# Substitutions in a minibinder against an Mrr domain protein

The target was a restriction endonuclease type IV Mrr domain-containing protein from environmental samples, possibly just one domain of it.

Target sequence: MKNNELGDWGEKQTHRVLKKNGFDAYRSPGSRGPADIPAFKDEDKKWMVQVKARNNDDGILLNRNEIIKLVNHASKYGCTAVVAKLLPHTEQILNDRSNQRDPNDSGRIINNLGNYIGDDVGNGFLLTFYDIENNQRLEP

Starting binder sequence: MTLEEKLRLVLAEFRRELREARRAGRAGTLALERKTVFKIERAYFRQANGDERKLEEGLPIARRFVAEVRALRAR

Computed backbone of the complex, before any changes:
């Protein structure tokens, strides 16, 4: 998938997964380029989501300026600064025998304790959510 | 309906719920405050619908109503 197509596709998949999980998520279809997605589920899950999708694992998805911008944008509106990572890791994650698909939602991947790992969004991509300020994986 | 008109309805509901809670002698109206603040935030974001300009324009309005909810509960 071309890089410019991957970003838009990643935002669409992230929006879909957020809505599936009960978030009101506001993607601007008329936006002139990538925009953070405000997503609201309850008093404790008010997220400002920046989507980062890559065809390979480069290790660093946001530079310092991007982190600062996301944090400031989230803080302005009282949200948690969240990165939605889409990386080609689905096969790798499922090769770990302690991981499985959730029997109640085959797009969700869980570990052997039933704890959320990520969402298989297709094309080999795994979607995970990350609190950038607290360096912590989130469950939608 | 304008954002301000919608938020006035949310505030009116909160005033009624707060009065009822106080008349019943209930302490701990913080949960009611948190619920109402969330309703304000949700209505604000829904009206903006992903349009950053609308978010910026509505922010002082949303903040004013949140502050009023918090002030009323603190009394």
């Amino acid at each position: 998938m071309k890089n410019n197509e991957l970003g838009d596709w990643g935002e669409k998949q992230t929006h879909r997964v957020l809505k599936k999980n009960g978030f009101d998520a506001y993607r601007s279809p008329g936006s002139r380029g990538p925009a953070d997605i405000p997503a609201f589920k309850d008093e404790d899950k008010k997220w400002m989501v920046q989507v980062k999708a890559r065809n390979n694992d480069d290790g660093i998805l946001l530079n310092r300026n991007e982190i600062i911008k996301l944090v400031n944008h989230a803080s302005k509106y009282g949200c948690t600064a969240v990165v939605a990572k889409l990386l080609p890791h689905t096969e790798q994650i499922l090769n770990d025998r302690s991981n499985q698909r959730d029997p109640n939602d085959s797009g969700r991947i869980i570990n052997n304790l039933g704890n959320y790992i990520g969402d298989d969004v297709g094309n080999g991509f795994l979607l995970t959510f990350y609190d950038i300020e607290n360096n912590q994986r989130l469950e939608p | 309906m304008t954002l301000e008109e919608k938020l006035r309805l949310v505030l009116a509901e909160f005033r009624r719920e707060l009065r009822e809670a106080r008349r019943a002698g209930r302490a701990g109206t913080l949960a009611l405050e948190r619920k109402t603040v969330f309703k304000i935030e949700r209505a604000y974001f829904r009206q903006a619908n992903g349009d950053e300009r609308k978010l910026e324009e509505g922010l002082p309005i949303a903040r004013r109503f949140v502050a009023e909810v918090r002030a009323l509960r603190a009394r």

All structures and outcomes here were predicted computationally, and none was tested by experiment.

## 1. Phe45Leu/Asn49Arg

In the starting binder, Phe45 on helix 2 packed against target Tyr26, Pro38, Phe40 and Tyr77, while loop residue Asn49 grazed target Tyr26. The pair was flagged for a possible large loss of predicted affinity. No reliable binding pose emerged, and this trial alone could not separate the smaller hydrophobic side chain from the added charge.

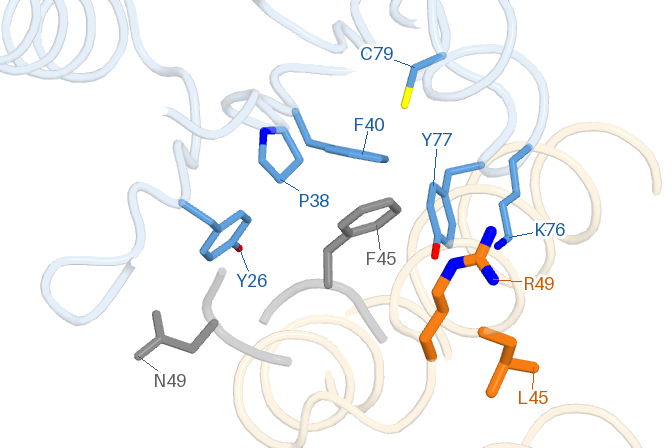
Phe45Leu/Asn49Arg overlaid on the earlier pose, with old side chains gray, new ones orange and target residues, including Tyr26, Pro38, Phe40 and Tyr77, blue. Here and below, any dashes link polar atoms that lie close in one sampled model; the description keeps to bonds found in a majority of the models.

## 2. Glu41Ser/Arg46Asp/Glu52Ala

Binder Glu41 formed a salt bridge with target Lys46, binder Arg46 paired with target Asp24 and packed against Tyr26, and binder Glu52 hydrogen-bonded to target His73 and Tyr77. With these substitutions, predicted binding went down sharply. The complex could not be placed confidently, perhaps because three polar anchors were removed and an acid now faced Asp24.

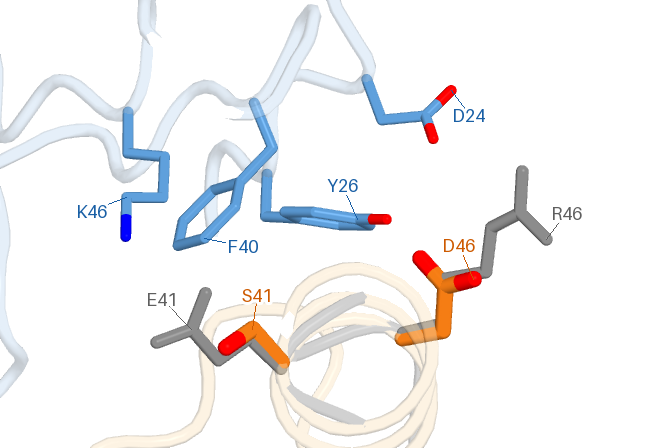
Arg46Asp and Glu41Ser overlaid on the earlier pose, near target Asp24 and Lys46.

## 3. Tyr44Asn

Binder Tyr44, on helix 2, lay against target Tyr77. The Asn44 form was predicted to perform better than the starting binder and became the working design. Asn44 made no steady target contact, while binder Phe45 gained packing with target Met48 and binder Glu52 lost its hydrogen bond to Tyr77. Removing the ring may have let Phe45 settle closer, though the contacts did not fully explain the gain.

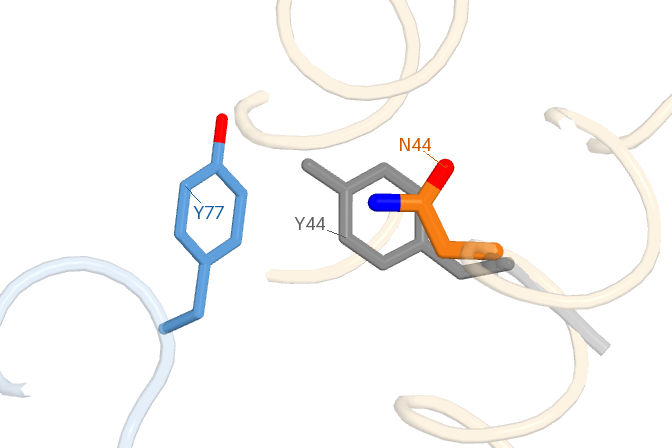
Tyr44Asn beside target Tyr77.

## 4. Asn49Arg

The binder's Asn49 only brushed target Tyr26. Predicted binding after this single substitution deteriorated greatly, and no dependable pose remained. The loop probably could not accommodate a long, positive side chain here, which might also account for trial 1.

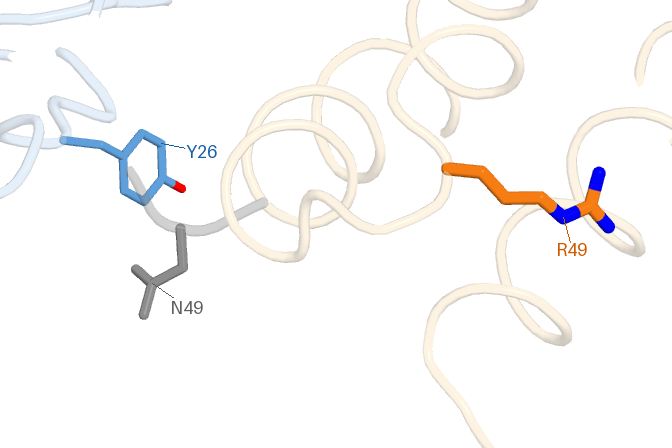
Asn49Arg overlaid on the earlier pose, beside target Tyr26.

## 5. Lys35His/Phe38Tyr

On binder helix 2, Lys35 grazed target Glu43, while Phe38 nestled against target Phe40, Lys41, Asp42, Glu43 and Lys46. The working design was predicted to remain by far the better binder. The variant had no convincing pose. Tyrosine's hydroxyl may have fitted poorly in that close packing, but His35 could also have contributed.

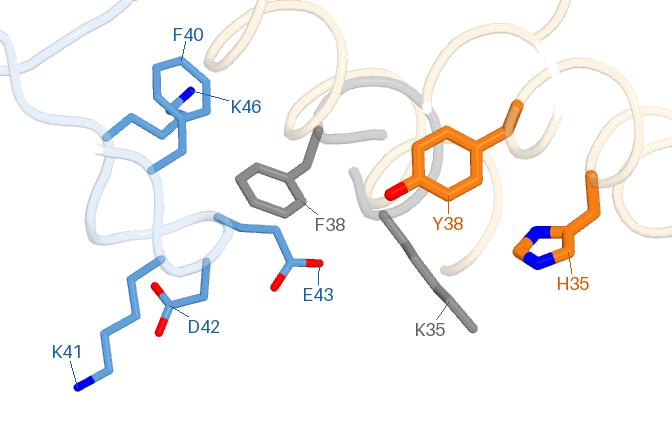
Phe38Tyr/Lys35His overlaid on the earlier pose, near target Phe40, Glu43 and Lys46.

## 6. Glu41Ala/Leu55Glu/Arg63Lys

Binder Glu41 touched target Phe40 and paired with Lys46. On binder helix 3, Leu55 packed against target Tyr77, and Arg63 hydrogen-bonded to the backbone of target Lys76. In simulations, the variant bound much less favorably than the working design. Its placement was uncertain, plausibly because it both removed a salt bridge and put a charge in a hydrophobic contact.

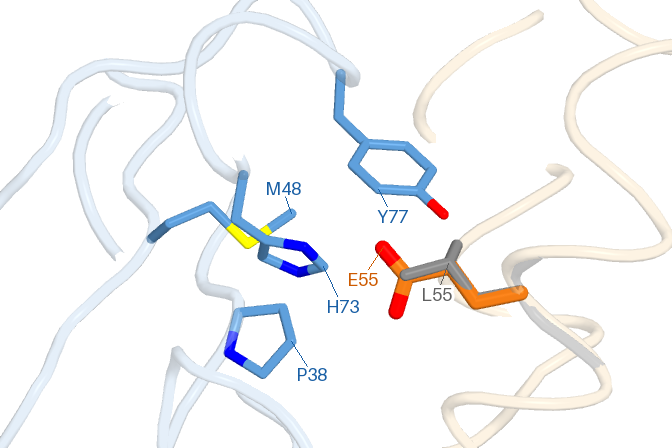
Leu55Glu overlaid on the earlier pose, near target Pro38, Met48, His73 and Tyr77.

## 7. Arg34Lys/Leu55Ala

Binder Arg34 lay against target Glu43 and formed a salt bridge with Asp44, while binder Leu55 rested on target Tyr77. The prediction flagged a possible large affinity loss. Lys34 merely brushed Glu43, Ala55 made no steady contact, and the pose shifted. Binder Phe45 exchanged target Met48 and Tyr77 for Asp24, binder Asp51 met target Tyr26, and binder Glu56 lost its salt bridge to target Lys76. Shortening side chains on both helices probably loosened their alignment with the target.

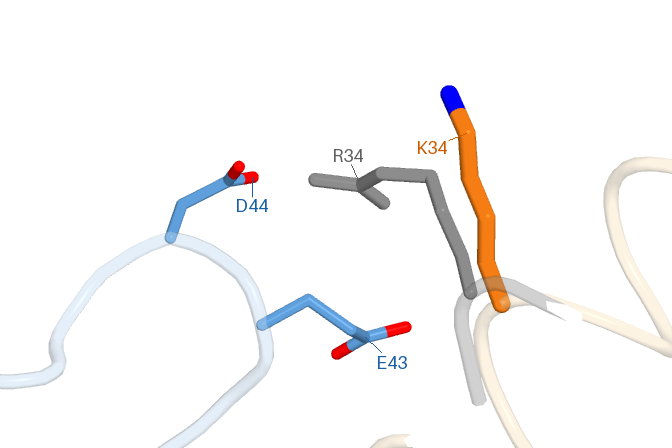
Arg34Lys beside target Glu43 and Asp44.

## 8. Arg46Gln/Asn49Ser

Binder Arg46 paired with target Asp24, and binder Asn49 lightly touched target Tyr26. With both replaced, computed binding fell steeply, and no trustworthy pose was found. Neutral glutamine could not keep the salt bridge, a likely cost consistent with trial 2, though Ser49 was never tested alone.

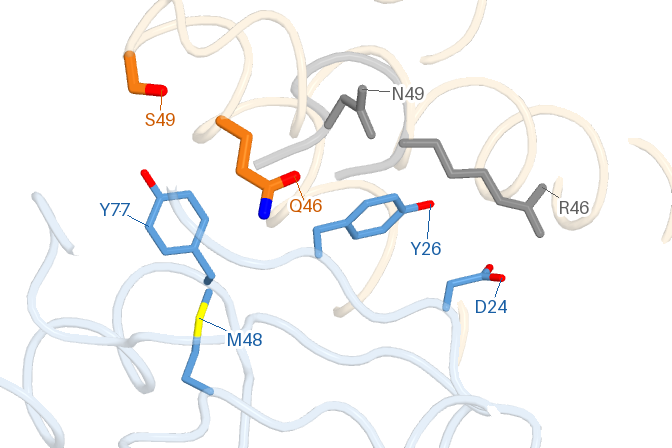
Arg46Gln/Asn49Ser overlaid on the earlier pose, near target Asp24 and Tyr26.

## 9. Phe45Met/Val66Met

Binder Phe45 now contacted target Pro38, Phe40, Met48 and Tyr77, whereas Val66 on helix 3 had no steady target partner. This form was predicted to perform better than the working design and replaced it. Met45 packed against target Tyr26, Pro38 and Phe40, and Met66 stayed off the interface. A flexible hydrophobic chain may have suited this patch, but neither substitution could be credited separately.

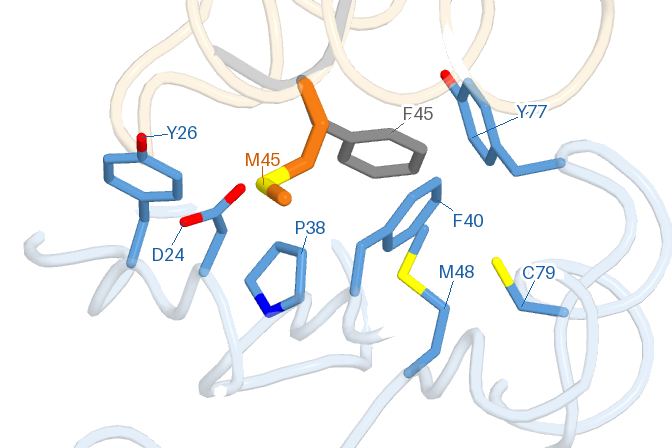
Phe45Met among target residues including Tyr26, Pro38 and Phe40.

## 10. Phe38Met

Binder Phe38 packed against the target's Phe40 to Glu43 stretch and Lys46. Modelled binding deteriorated markedly after the substitution, leaving no reliable pose. Hydrophobicity alone was apparently insufficient here, and the flat, rigid ring probably mattered.

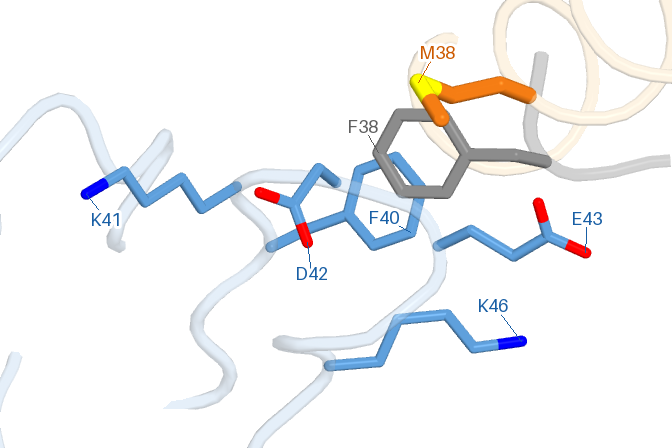
Phe38Met overlaid on the earlier pose, near target Phe40, Lys41, Asp42, Glu43 and Lys46.

## 11. Lys35Arg/Met45Leu/Glu68Arg

Binder Lys35 grazed target Glu43, binder Met45 lay against target Tyr26, Pro38 and Phe40, and Glu68 on binder helix 3 had no steady target contact. The variant was predicted to outperform the working design, and all three substitutions were carried forward. Leu45 kept methionine's partners and added target Asp24, Arg35 still only grazed Glu43, and Arg68 made no steady contact. Leucine's fit or the added positive charge may have helped. Its acceptance here further implicated Arg49 in trial 1.

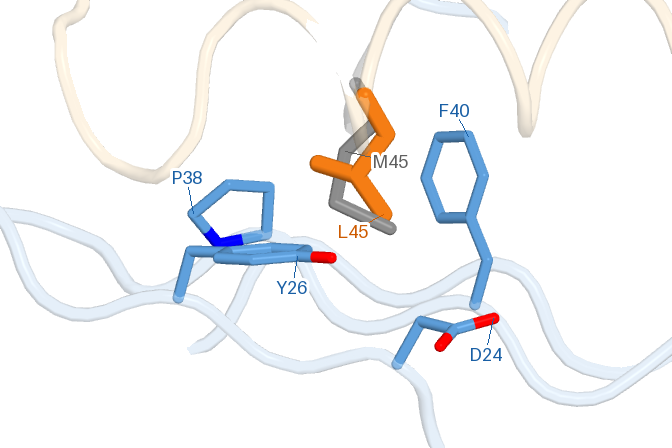
Met45Leu among target Asp24, Tyr26, Pro38 and Phe40.

## 12. Glu41Arg/Leu45Arg/Asn49Gln

Binder Glu41 engaged target Phe40 and Lys46, binder Leu45 covered the patch around target Pro38, and binder Asn49 packed against target Tyr26. In simulations, this variant bound far less favorably than the working design. It took a different pose, with Arg41 pairing with target Asp131 and Glu133, Arg45 reaching Ser75, Glu133 and the Cys79 backbone, and Gln49 lacking a steady partner. The arginines probably suited neither the target's positive Lys46 nor its hydrophobic patch, and the new salt bridges did not compensate.

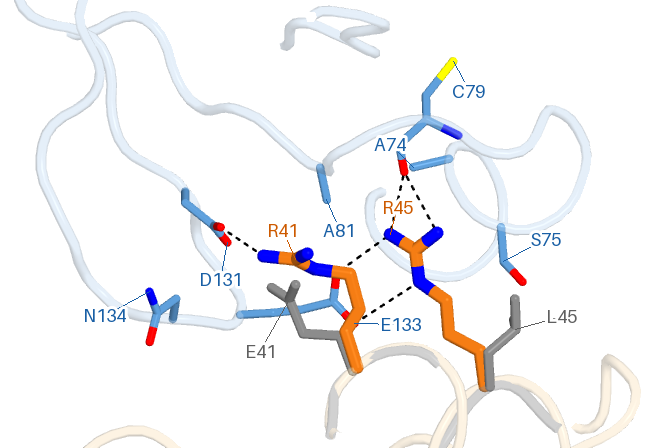
Leu45Arg and Glu41Arg, with the old binder overlaid on the new pose, near target Ser75, Cys79, Asp131 and Glu133.

## 13. Arg35Tyr/Gly50Asp

Binder Arg35 brushed target Glu43, and Gly50 in the binder's loop skimmed target Tyr26, Arg27, Ser28 and Pro29. The pair was flagged for a possible large drop in predicted affinity. No confident placement emerged. Aspartate may have crowded or strained the loop, although Tyr35 also removed a positive charge near Glu43.

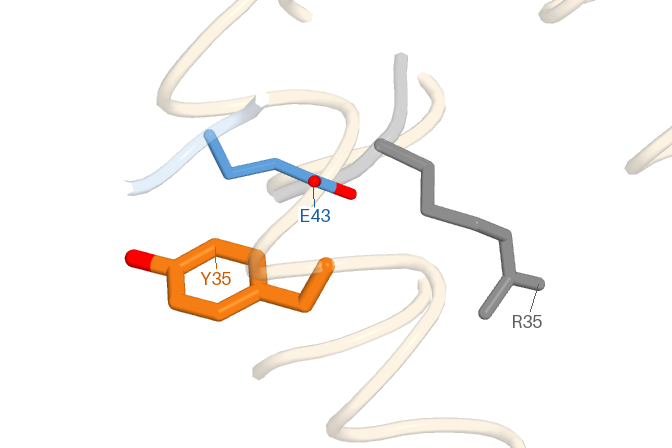
Arg35Tyr overlaid on the earlier pose, beside target Glu43.

## 14. Gly50Trp

Binder Gly50 sat just against the target loop from Tyr26 to Pro29. With tryptophan there, predicted binding went down sharply, and the pose was undetermined. As trial 13 had suggested, this position may have needed glycine's small size or backbone freedom.

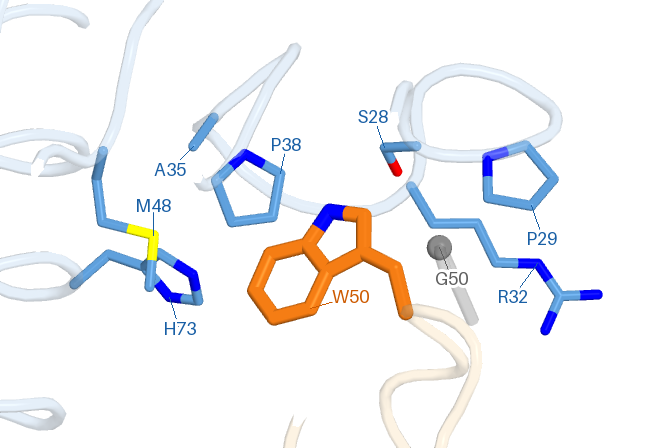
Gly50Trp with target residues including Ser28, Pro29, Pro38 and Met48.

## 15. Phe38Leu

Binder Phe38 still contacted target Phe40, Lys41, Asp42, Glu43 and Lys46. The leucine form was predicted to perform much worse than the working design. Leu38 retained only Asp42. Binder Arg42 gained a salt bridge to target Asp24 and a hydrogen bond to the Lys41 backbone, and binder Arg46 gained packing against target Tyr26. These apparently could not replace the ring's broad contact.

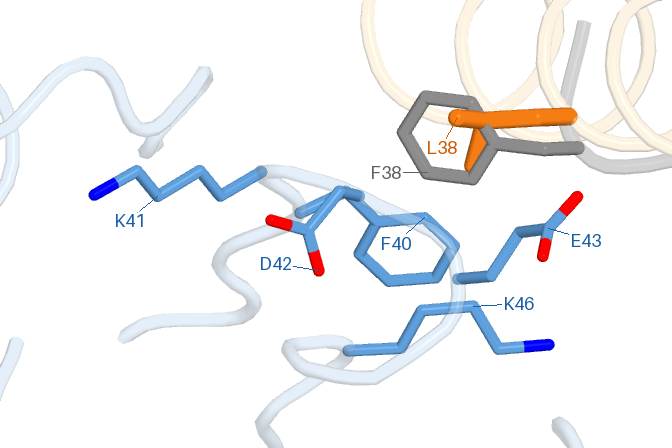
Phe38Leu near target Phe40, Lys41, Asp42, Glu43 and Lys46.

## 16. Arg42Glu/Leu55Lys

Binder Arg42 rested against target Asp24, and binder Leu55 against target Tyr77. Computed binding deteriorated greatly, and no credible pose remained. Glu42 may have repelled Asp24, while Lys55 put a charge at a hydrophobic contact, but their effects were not separated.

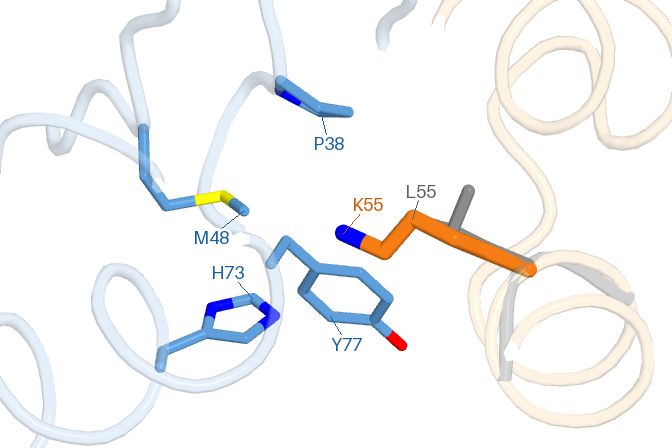
Leu55Lys overlaid on the earlier pose, near target Pro38, Met48, His73 and Tyr77.

## The final design and what the target favored

The best design came from trial 11 and differed from the start by Lys35Arg/Tyr44Asn/Phe45Leu/Val66Met/Glu68Arg. It had a confidently modelled interface and was predicted to bind far better than the starting binder.

Final binder sequence: MTLEEKLRLVLAEFRRELREARRAGRAGTLALERRTVFKIERANLRQANGDERKLEEGLPIARRFMARVRALRAR

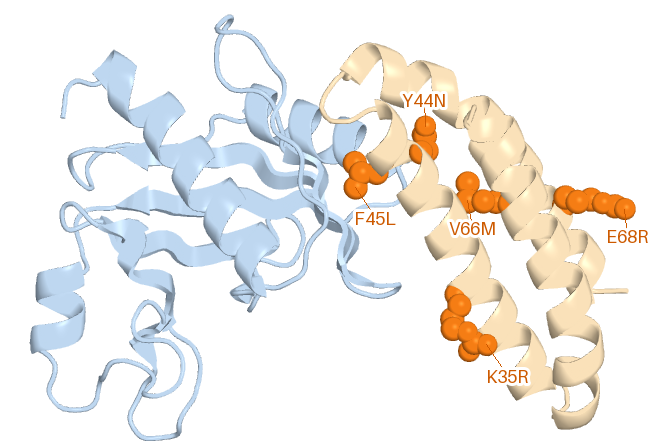
The final complex, with the target pale blue, the binder pale orange and side chains that differ from the start as orange spheres.

The predictions favored a hydrophobic center on binder helix 2, with phenylalanine at 38 beside target Phe40, and leucine or methionine at 45 against target Tyr26, Pro38 and Phe40. Asparagine was preferred to tyrosine at binder position 44. On helix 3, Leu55 and Leu59 packed against target Tyr77, though only Leu55 was varied.

Complementary charges surrounded this center: binder Arg34 with target Asp44, Glu41 with target Lys46, Arg42 and Arg46 near target Asp24, and Glu56 with target Lys76. Binder Glu52 hydrogen-bonded to target His73 and Tyr77, and binder Arg63 to the target's Lys76 backbone. These polar residues were changed only in combination, if at all, so their individual value remained uncertain.

The predictions argued most directly against methionine or leucine at binder position 38, arginine at 49 and tryptophan at 50, favoring the original Asn49 and Gly50 in the loop. Less directly, they disfavored charge at 45, a charged or very small side chain at 55, and removing or reversing the charges at 41, 42 and 46.